# Mutating a minibinder against an ATP-binding protein from Endozoicomonadaceae

Target sequence, possibly one domain of the protein: MSQLLKLEIDSQLSNTTLVAMAVRGVCAMTTLSPVEINRLELCLVEIVNNAIEHAYENKAGYPVEICVDLDKTMMNIAVSDWGQSIPDEVIQDKAEVAVDPEYPETWLCSGRGLHIVNKLMDQVSYESDQGKNSFTMKKELRH

Starting binder: MIRATFEGPDGEEYDFTLHIEDLRFQAEEYKREADELEEEARRAAESGSPDAEELQLFAAHKRRLYRQAKAQVDEKARQ

Predicted starting complex, target first:
Amino acid sequence: MSQLLKLEIDSQLSNTTLVAMAVRGVCAMTTLSPVEINRLELCLVEIVNNAIEHAYENKAGYPVEICVDLDKTMMNIAVSDWGQSIPDEVIQDKAEVAVDPEYPETWLCSGRGLHIVNKLMDQVSYESDQGKNSFTMKKELRH
Amino acid sequence: MIRATFEGPDGEEYDFTLHIEDLRFQAEEYKREADELEEEARRAAESGSPDAEELQLFAAHKRRLYRQAKAQVDEKARQ
């Protein structure tokens, strides 16, 4: 699996849209369906926002790294930060989070973002090692 | 600032900066997508489709991206 794209952004929420644009362009080169692409784009944005909001506490000037690796069978998207890690108890919490259908603007609040990622994606993992925190999403590609 | 690296067909790495000025066009695309998904979600909810909740999540997601892109476009216009 070779690295197709590497993005490094400053820890500002305004950069999240540009990350979504770039990764959606890579997805267009794959056999992923529009629904699968929307799930990946949504989850990617939530993970990047988590790095900015939690790991860096909304402080600008810190790096967030997005790496996309692609081969015939798999697409991997890894989002890395060097800030505050997520406590294991939060990562292991699998409780469903109900959304209010009348207020869609509230569904993507930071406290709900990781639960939504777990709901929409089958293959997501979190690793914190030697000061580097990484979320990895893996998607199997069909030929 | 966004720094991007691509691997070209010859295996060489290429660096470039993604253009933030493309956000005006993208904001309009996100708005169009959000409007369509919101309508699709409403129809799915009225019909009791199992897709309704996921469509609502997609709509909220696209609306959020629109608002972010639009805020950046408006901020740049004031400078």
């Amino acid at each position: 699996m070779s690295q197709l794209l590497k993005l490094e952004i400053d820890s500002q929420l305004s950069n999240t849209t540009l990350v979504a644009m770039a990764v959606r362009g890579v997805c267009a080169m794959t056999t992923l369906s529009p629904v699968e692409i929307n799930r990946l784009e949504l989850c990617l944005v939530e993970i990047v926002n988590n790095a900015i909001e939690h790991a860096y506490e909304n402080k600008a000037g810190y790096p967030v790294e997005i790496c996309v690796d692609l081969d015939k069978t798999m697409m991997n998207i890894a989002v890395s930060d060097w800030g505050q890690s997520i406590p294991d108890e939060v990562i292991q919490d699998k409780a469903e989070v109900a959304v209010d259908p009348e207020y869609p603007e509230t569904w993507l609040c930071s406290g709900r973002g990781l639960h939504i990622v777990n709901k929409l994606m089958d293959q997501v993992s979190y690793e914190s090692d030697q000061g580097k925190n990484s979320f990895t999403m893996k998607k199997e590609l069909r030929h | 600032m966004i720094r991007a690296t691509f691997e070209g067909p010859d295996g060489e790495e290429y660096d470039f900066t993604l253009h933030i000025e493309d956000l005006r066009f993208q904001a309009e695309e996100y708005k169009r997508e959000a409007d369509e998904l919101e309508e699709e979600a409403r129809r799915a909810a009225e019909s009791g489709s199992p897709d309704a909740e996921e469509l609502q999540l997609f709509a909220a997601h696209k609306r959020r991206l629109y608002r972010q892109a639009k805020a950046q476009v408006d901020e740049k216009a004031r400078q």

All structures and outcomes here are computed predictions, not experimental measurements.

## I to V at position 2, P to K at position 9, Q to M at position 26

This variant is predicted to gain affinity over the starting binder and becomes the incumbent. On the first strand, V2 keeps isoleucine's contacts with target I9 and L18, while loop position 9 has no stable partner before or after. In helix 1, M26 retains target M21 and adds T17. A nonpolar side chain plausibly suits that surface, though no mutation is tested alone.

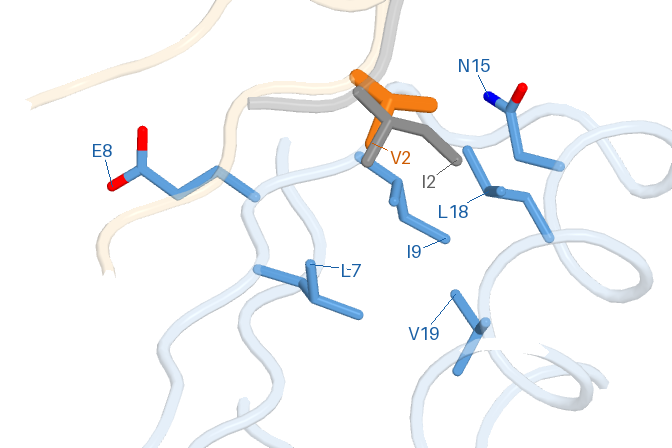
I to V at position 2 near target I9 and L18, with the old side chain gray, the new one orange and target residues blue. Only one of the repeated predictions is pictured each time, with dashes for its possible hydrogen bonds; a bond that most other predictions lack is treated as absent in the text.

## L to M at position 57

With L to M at position 57, the binder likely ranks alongside the incumbent, which stays. Leucine in helix 2 rests against target W107, and flexible methionine also reaches P101 and I116. The wider contact brings no predicted benefit.

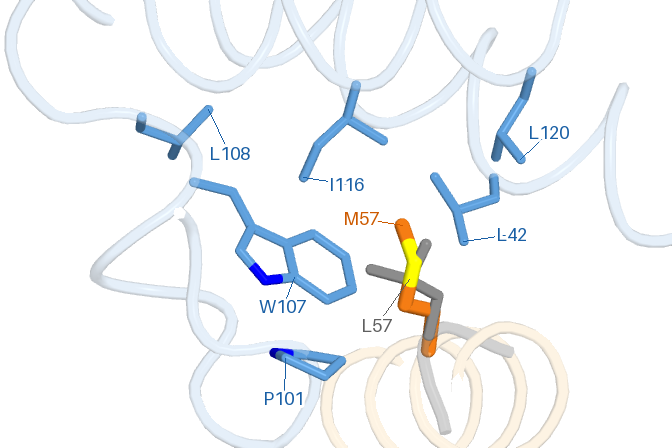
L to M at position 57, with target P101, W107 and I116.

## T to I at position 5, H to T at position 61

Relative to the incumbent, this pair weakens the predicted association and is dropped. Strand position 5 keeps its backbone hydrogen bond to target K6. In helix 2, T61 still touches target L42 and V45 but loses histidine's packing and hydrogen bond with E41, probably because threonine is too short.

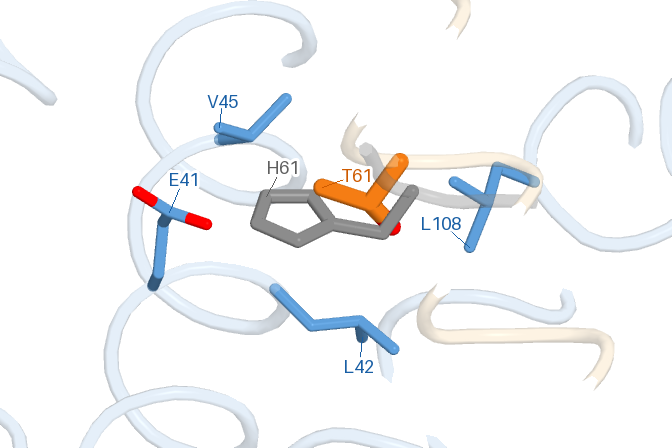
H to T at position 61, with target E41, L42 and V45.

## E to S at position 54, R to Q at position 64

These helix 2 mutations are expected to lower affinity sharply and are discarded. Two salt bridges disappear: binder E54 to target R39, and binder R64 to target E46. S54 instead touches target I116, and Q64 hydrogen-bonds to target N49. Neutral contacts seem a poor substitute for paired charges, although the two losses cannot be separated.

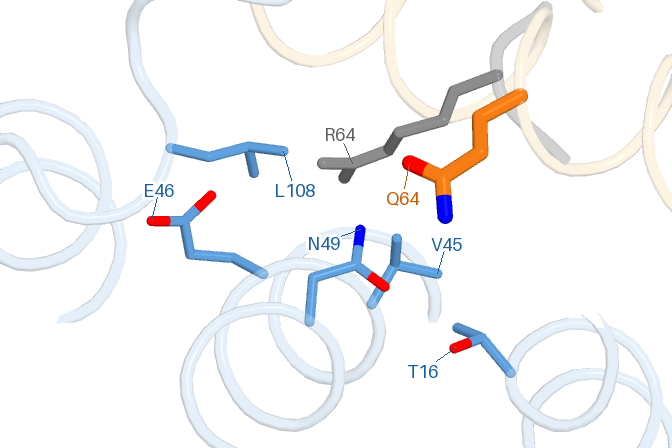
R to Q at position 64, with target E46 and N49.

## F to W at position 6, L to M at position 57

This variant is predicted to match the incumbent's affinity and is not adopted. Binder F6 touches target L5, whereas the larger W6 also covers Q3, L4 and M29. M57 again spans target P101, W107 and I116. The contacts do not explain the lack of gain.

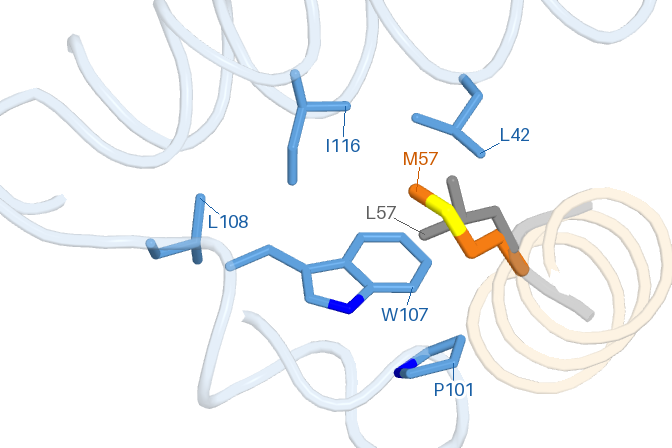
L to M at position 57, with target L42, P101, W107 and I116.

## V to H at position 2, A to V at position 4

With these strand mutations, the binder likely ranks level with the incumbent, which remains. H2 keeps target L18 but trades I9 for N15. V4 packs against target L7, which alanine only grazes. Each may be tolerated, or their effects may cancel.

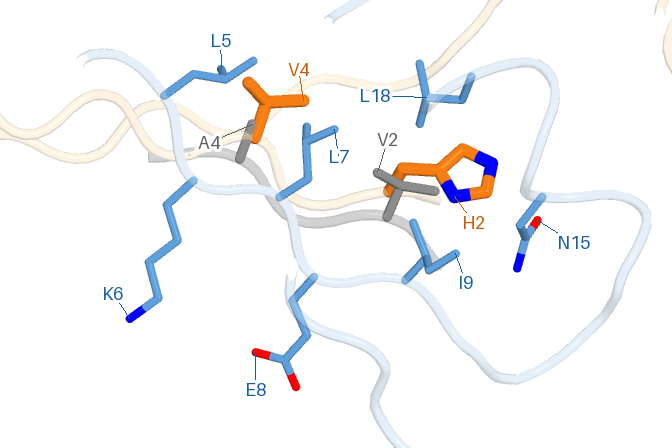
V to H at position 2 and A to V at position 4, with target L7, I9, N15 and L18.

## T to I at position 5

Relative to the incumbent, T to I at position 5 does not alter the predicted association and is set aside. Its hydrogen bond to target K6 uses backbone atoms, which either residue supplies. This points to the histidine replacement as the cause of the earlier setback involving positions 5 and 61.

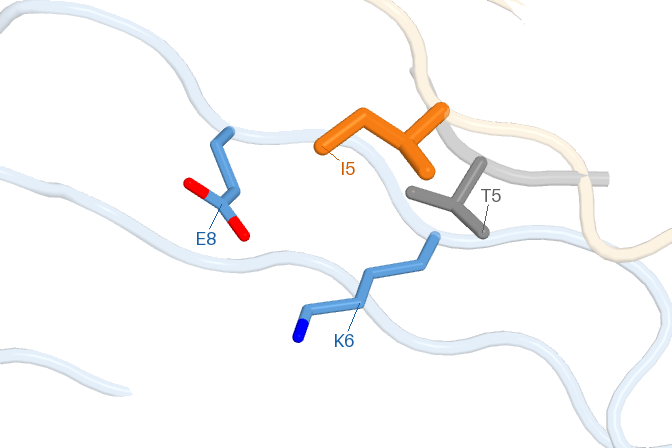
T to I at position 5, with target K6 and E8.

## A to D at position 4, Y to E at position 30

This pair is expected to lower affinity and is not kept. D4 has no stable contact, and binder T5 and E7 lose their backbone bonds to target K6 and L4. In helix 1, E30 gives up tyrosine's packing and hydrogen bond with target M21 and sits near target E41. Disturbed strand pairing and charge repulsion are both plausible causes.

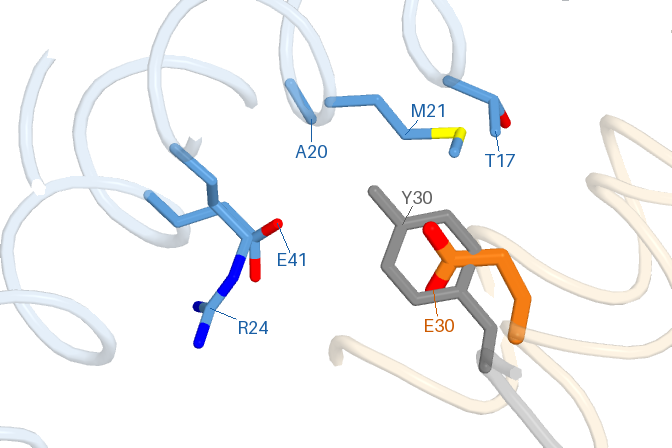
Y to E at position 30, with target T17, M21 and E41.

## E to Y at position 53

The E to Y variant at position 53 should keep the incumbent's predicted affinity, so nothing is carried forward. This helix 2 residue still lies against target W107 but loses its salt bridge to K119. That bridge appears dispensable, at least with tyrosine here.

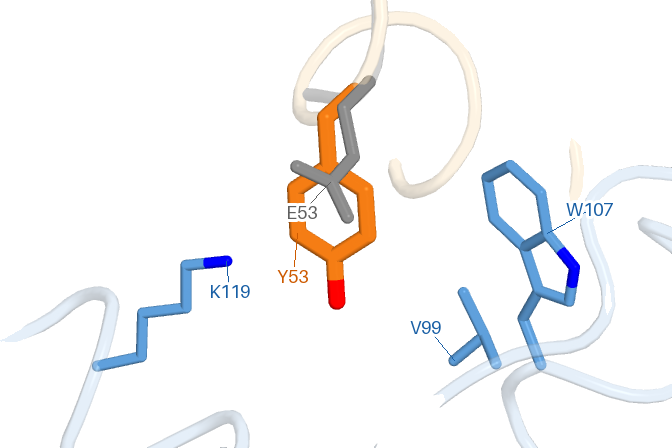
E to Y at position 53, with target W107 and K119.

## R to M at position 64, L to F at position 65, Q to N at position 68

With these helix 2 mutations, the binder likely ranks far below the incumbent, which stands. The original residues provide, respectively, a salt bridge to target E46, packing on V45, and hydrogen bonds to T16 and T17. The variant cannot be placed reliably on the target, so its contacts are unknown, though methionine cannot form a salt bridge.

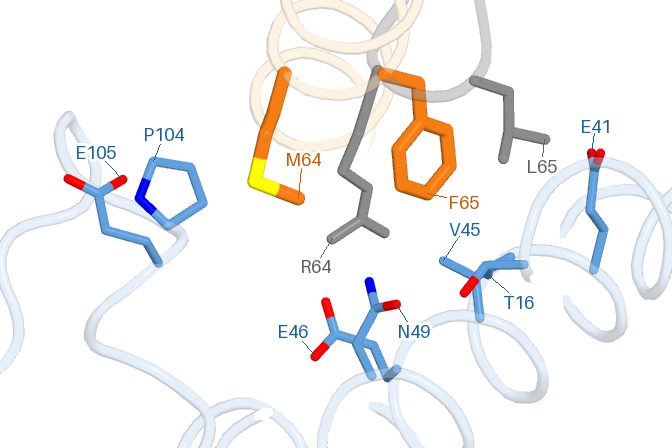
R to M at position 64 and L to F at position 65, with target V45 and E46.

## Q to W at position 56

Relative to the incumbent, Q to W at position 56 leaves the predicted association unchanged and is not retained. Glutamine in helix 2 touches target P104 and W107, while tryptophan keeps only P104. The extra bulk finds no new partner.

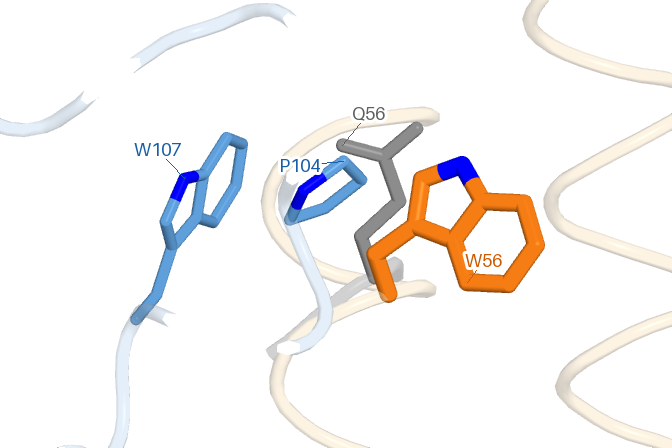
Q to W at position 56, with target P104 and W107.

## E to R at position 7, A to T at position 60

These mutations are expected to raise affinity, and the design becomes the incumbent. R7 preserves the strand's backbone bond and packing with target L4 but loses a hydrogen bond to S2. In helix 2, A60 touches target L108, whereas T60 hydrogen-bonds to the backbone of P101 and packs against E102, P104 and W107. Threonine's hydroxyl and methyl plausibly suit this partly polar patch, but R7 may also contribute.

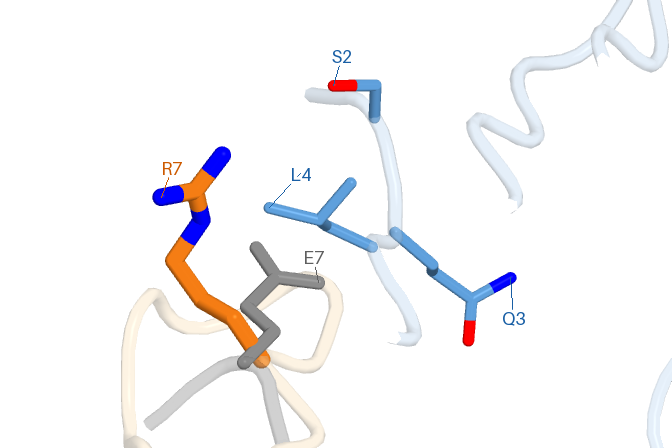
E to R at position 7, with target S2, Q3 and L4.

## F to W at position 6

The F to W variant at position 6 is predicted to gain affinity and takes over as incumbent. The larger ring keeps target Q3 and L5 and adds L4 and M29, probably burying more nonpolar surface. Tryptophan gives no gain alongside M57 in the earlier background, so its benefit seems to depend on context.

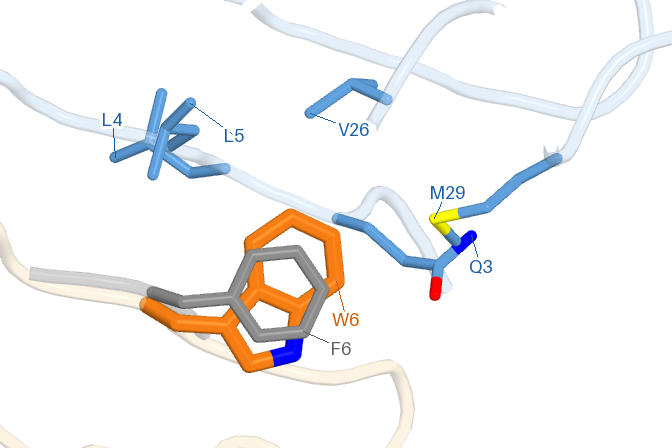
F to W at position 6, with target Q3, L4, L5 and M29.

## R to Q at position 3, F to Y at position 16, F to M at position 58

With these mutations, the binder likely ranks far below the incumbent, and they are dropped. Position 3 keeps its backbone bond to target E8, and position 16, on the second strand, still only brushes target L5. In helix 2, M58 keeps target N38 and gains L42 but loses V35 and R39. That is the clearest change at the mutated sites, though not a proven cause.

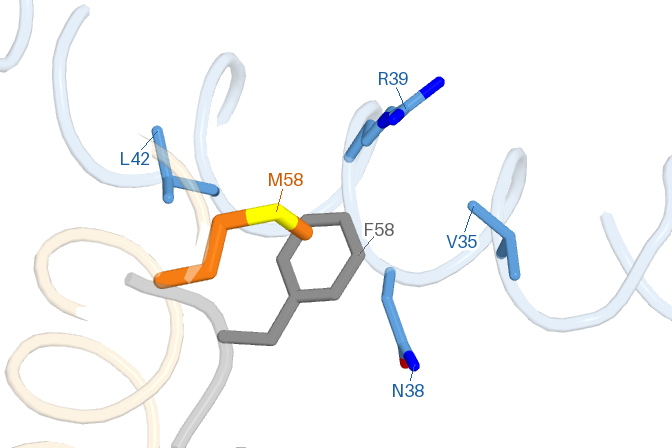
F to M at position 58, with target V35, N38, R39 and L42.

## A to V at position 4, G to V at position 8, R to I at position 64

Relative to the incumbent, this trio greatly weakens the predicted association and is discarded. V4 again meets target L7, V8 has no stable partner, and binder W6 loses target Q3 and M29. I64 touches target L108 but cannot replace the salt bridge to E46. That recurring loss is a likely cause, although replacing glycine may also distort the strand.

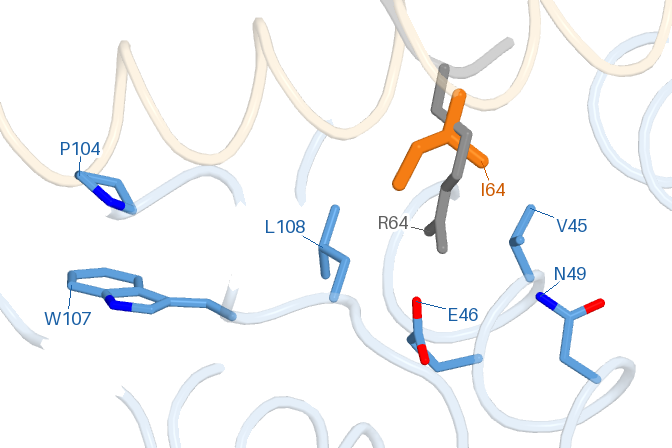
R to I at position 64, with target E46, P104 and L108.

## V to I at position 2, Y to I at position 30, L to A at position 57

These mutations are expected to lower affinity steeply, so the incumbent stays. I2, the starting residue, keeps target L7, I9 and L18 but loses N15. Position 30 makes only glancing contact before and after. A57 touches target R112 instead of P101, W107 and I116, suggesting that alanine underfills a hydrophobic site that leucine and methionine both occupy.

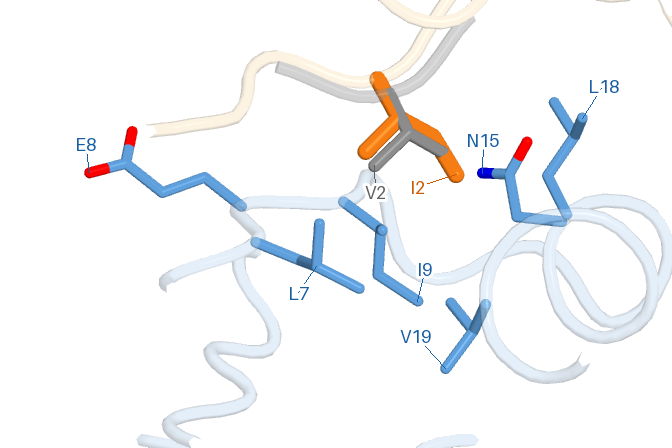
V to I at position 2, with target L7, I9 and L18.

## T to I at position 5, F to P at position 25, F to L at position 58

This variant is predicted to keep the incumbent's affinity and is not adopted. I5 maintains the backbone bond to target K6. Position 25 has no stable target contact either way, although proline usually strains a helix. L58 trades target V35 for L42 while keeping N38 and, unlike methionine, R39. An aromatic ring seems unnecessary here.

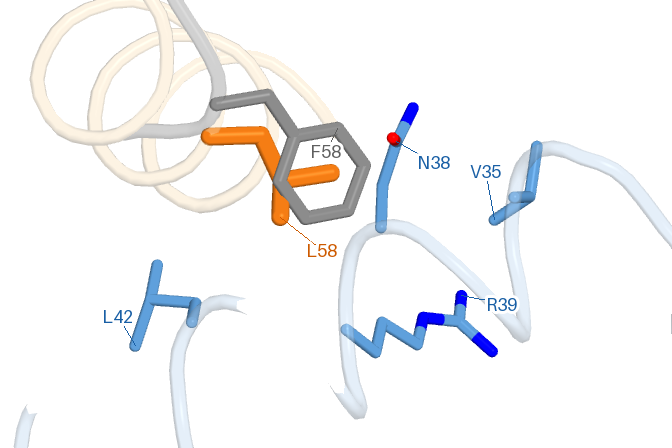
F to L at position 58, with target V35, N38, R39 and L42.

## The final design

The best design is the incumbent, predicted to bind far better than the start, with a confidently modelled interface. It carries V2, W6, R7, K9, M26 and T60.

Final binder: MVRATWRGKDGEEYDFTLHIEDLRFMAEEYKREADELEEEARRAAESGSPDAEELQLFATHKRRLYRQAKAQVDEKARQ

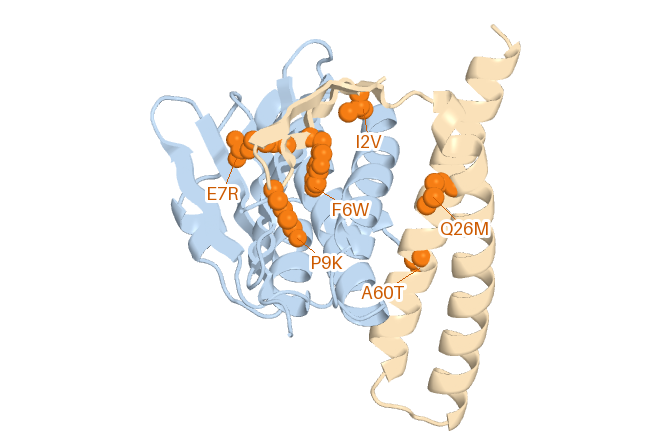
The final complex, with the target pale blue, the binder pale orange and side chains that differ from the start as orange spheres.

## What the predictions favor

The predictions favor a binder strand whose positions 3, 5 and 7 pair through the backbone with target E8, K6 and L4. Tryptophan at position 6 covers target L5 and M29, valine at 2 fits against I9 and L18, and methionine at 26 lies on M21.

Along helix 2, they favor leucine or methionine at 57 against target W107, and phenylalanine or leucine at 58 against N38 and R39. Threonine at 60 bonds to the backbone of target P101, and histidine at 61 reaches E41. Glutamate at 54 and arginine at 64 complement target R39 and E46.

They argue most consistently against replacing binder R64, although every such design carries other mutations. With the same caveat, they disfavor serine at 54, short side chains at 57 or 61, and acids at 4 or 30. Aromatic bulk at 53 or 56 brings no predicted gain.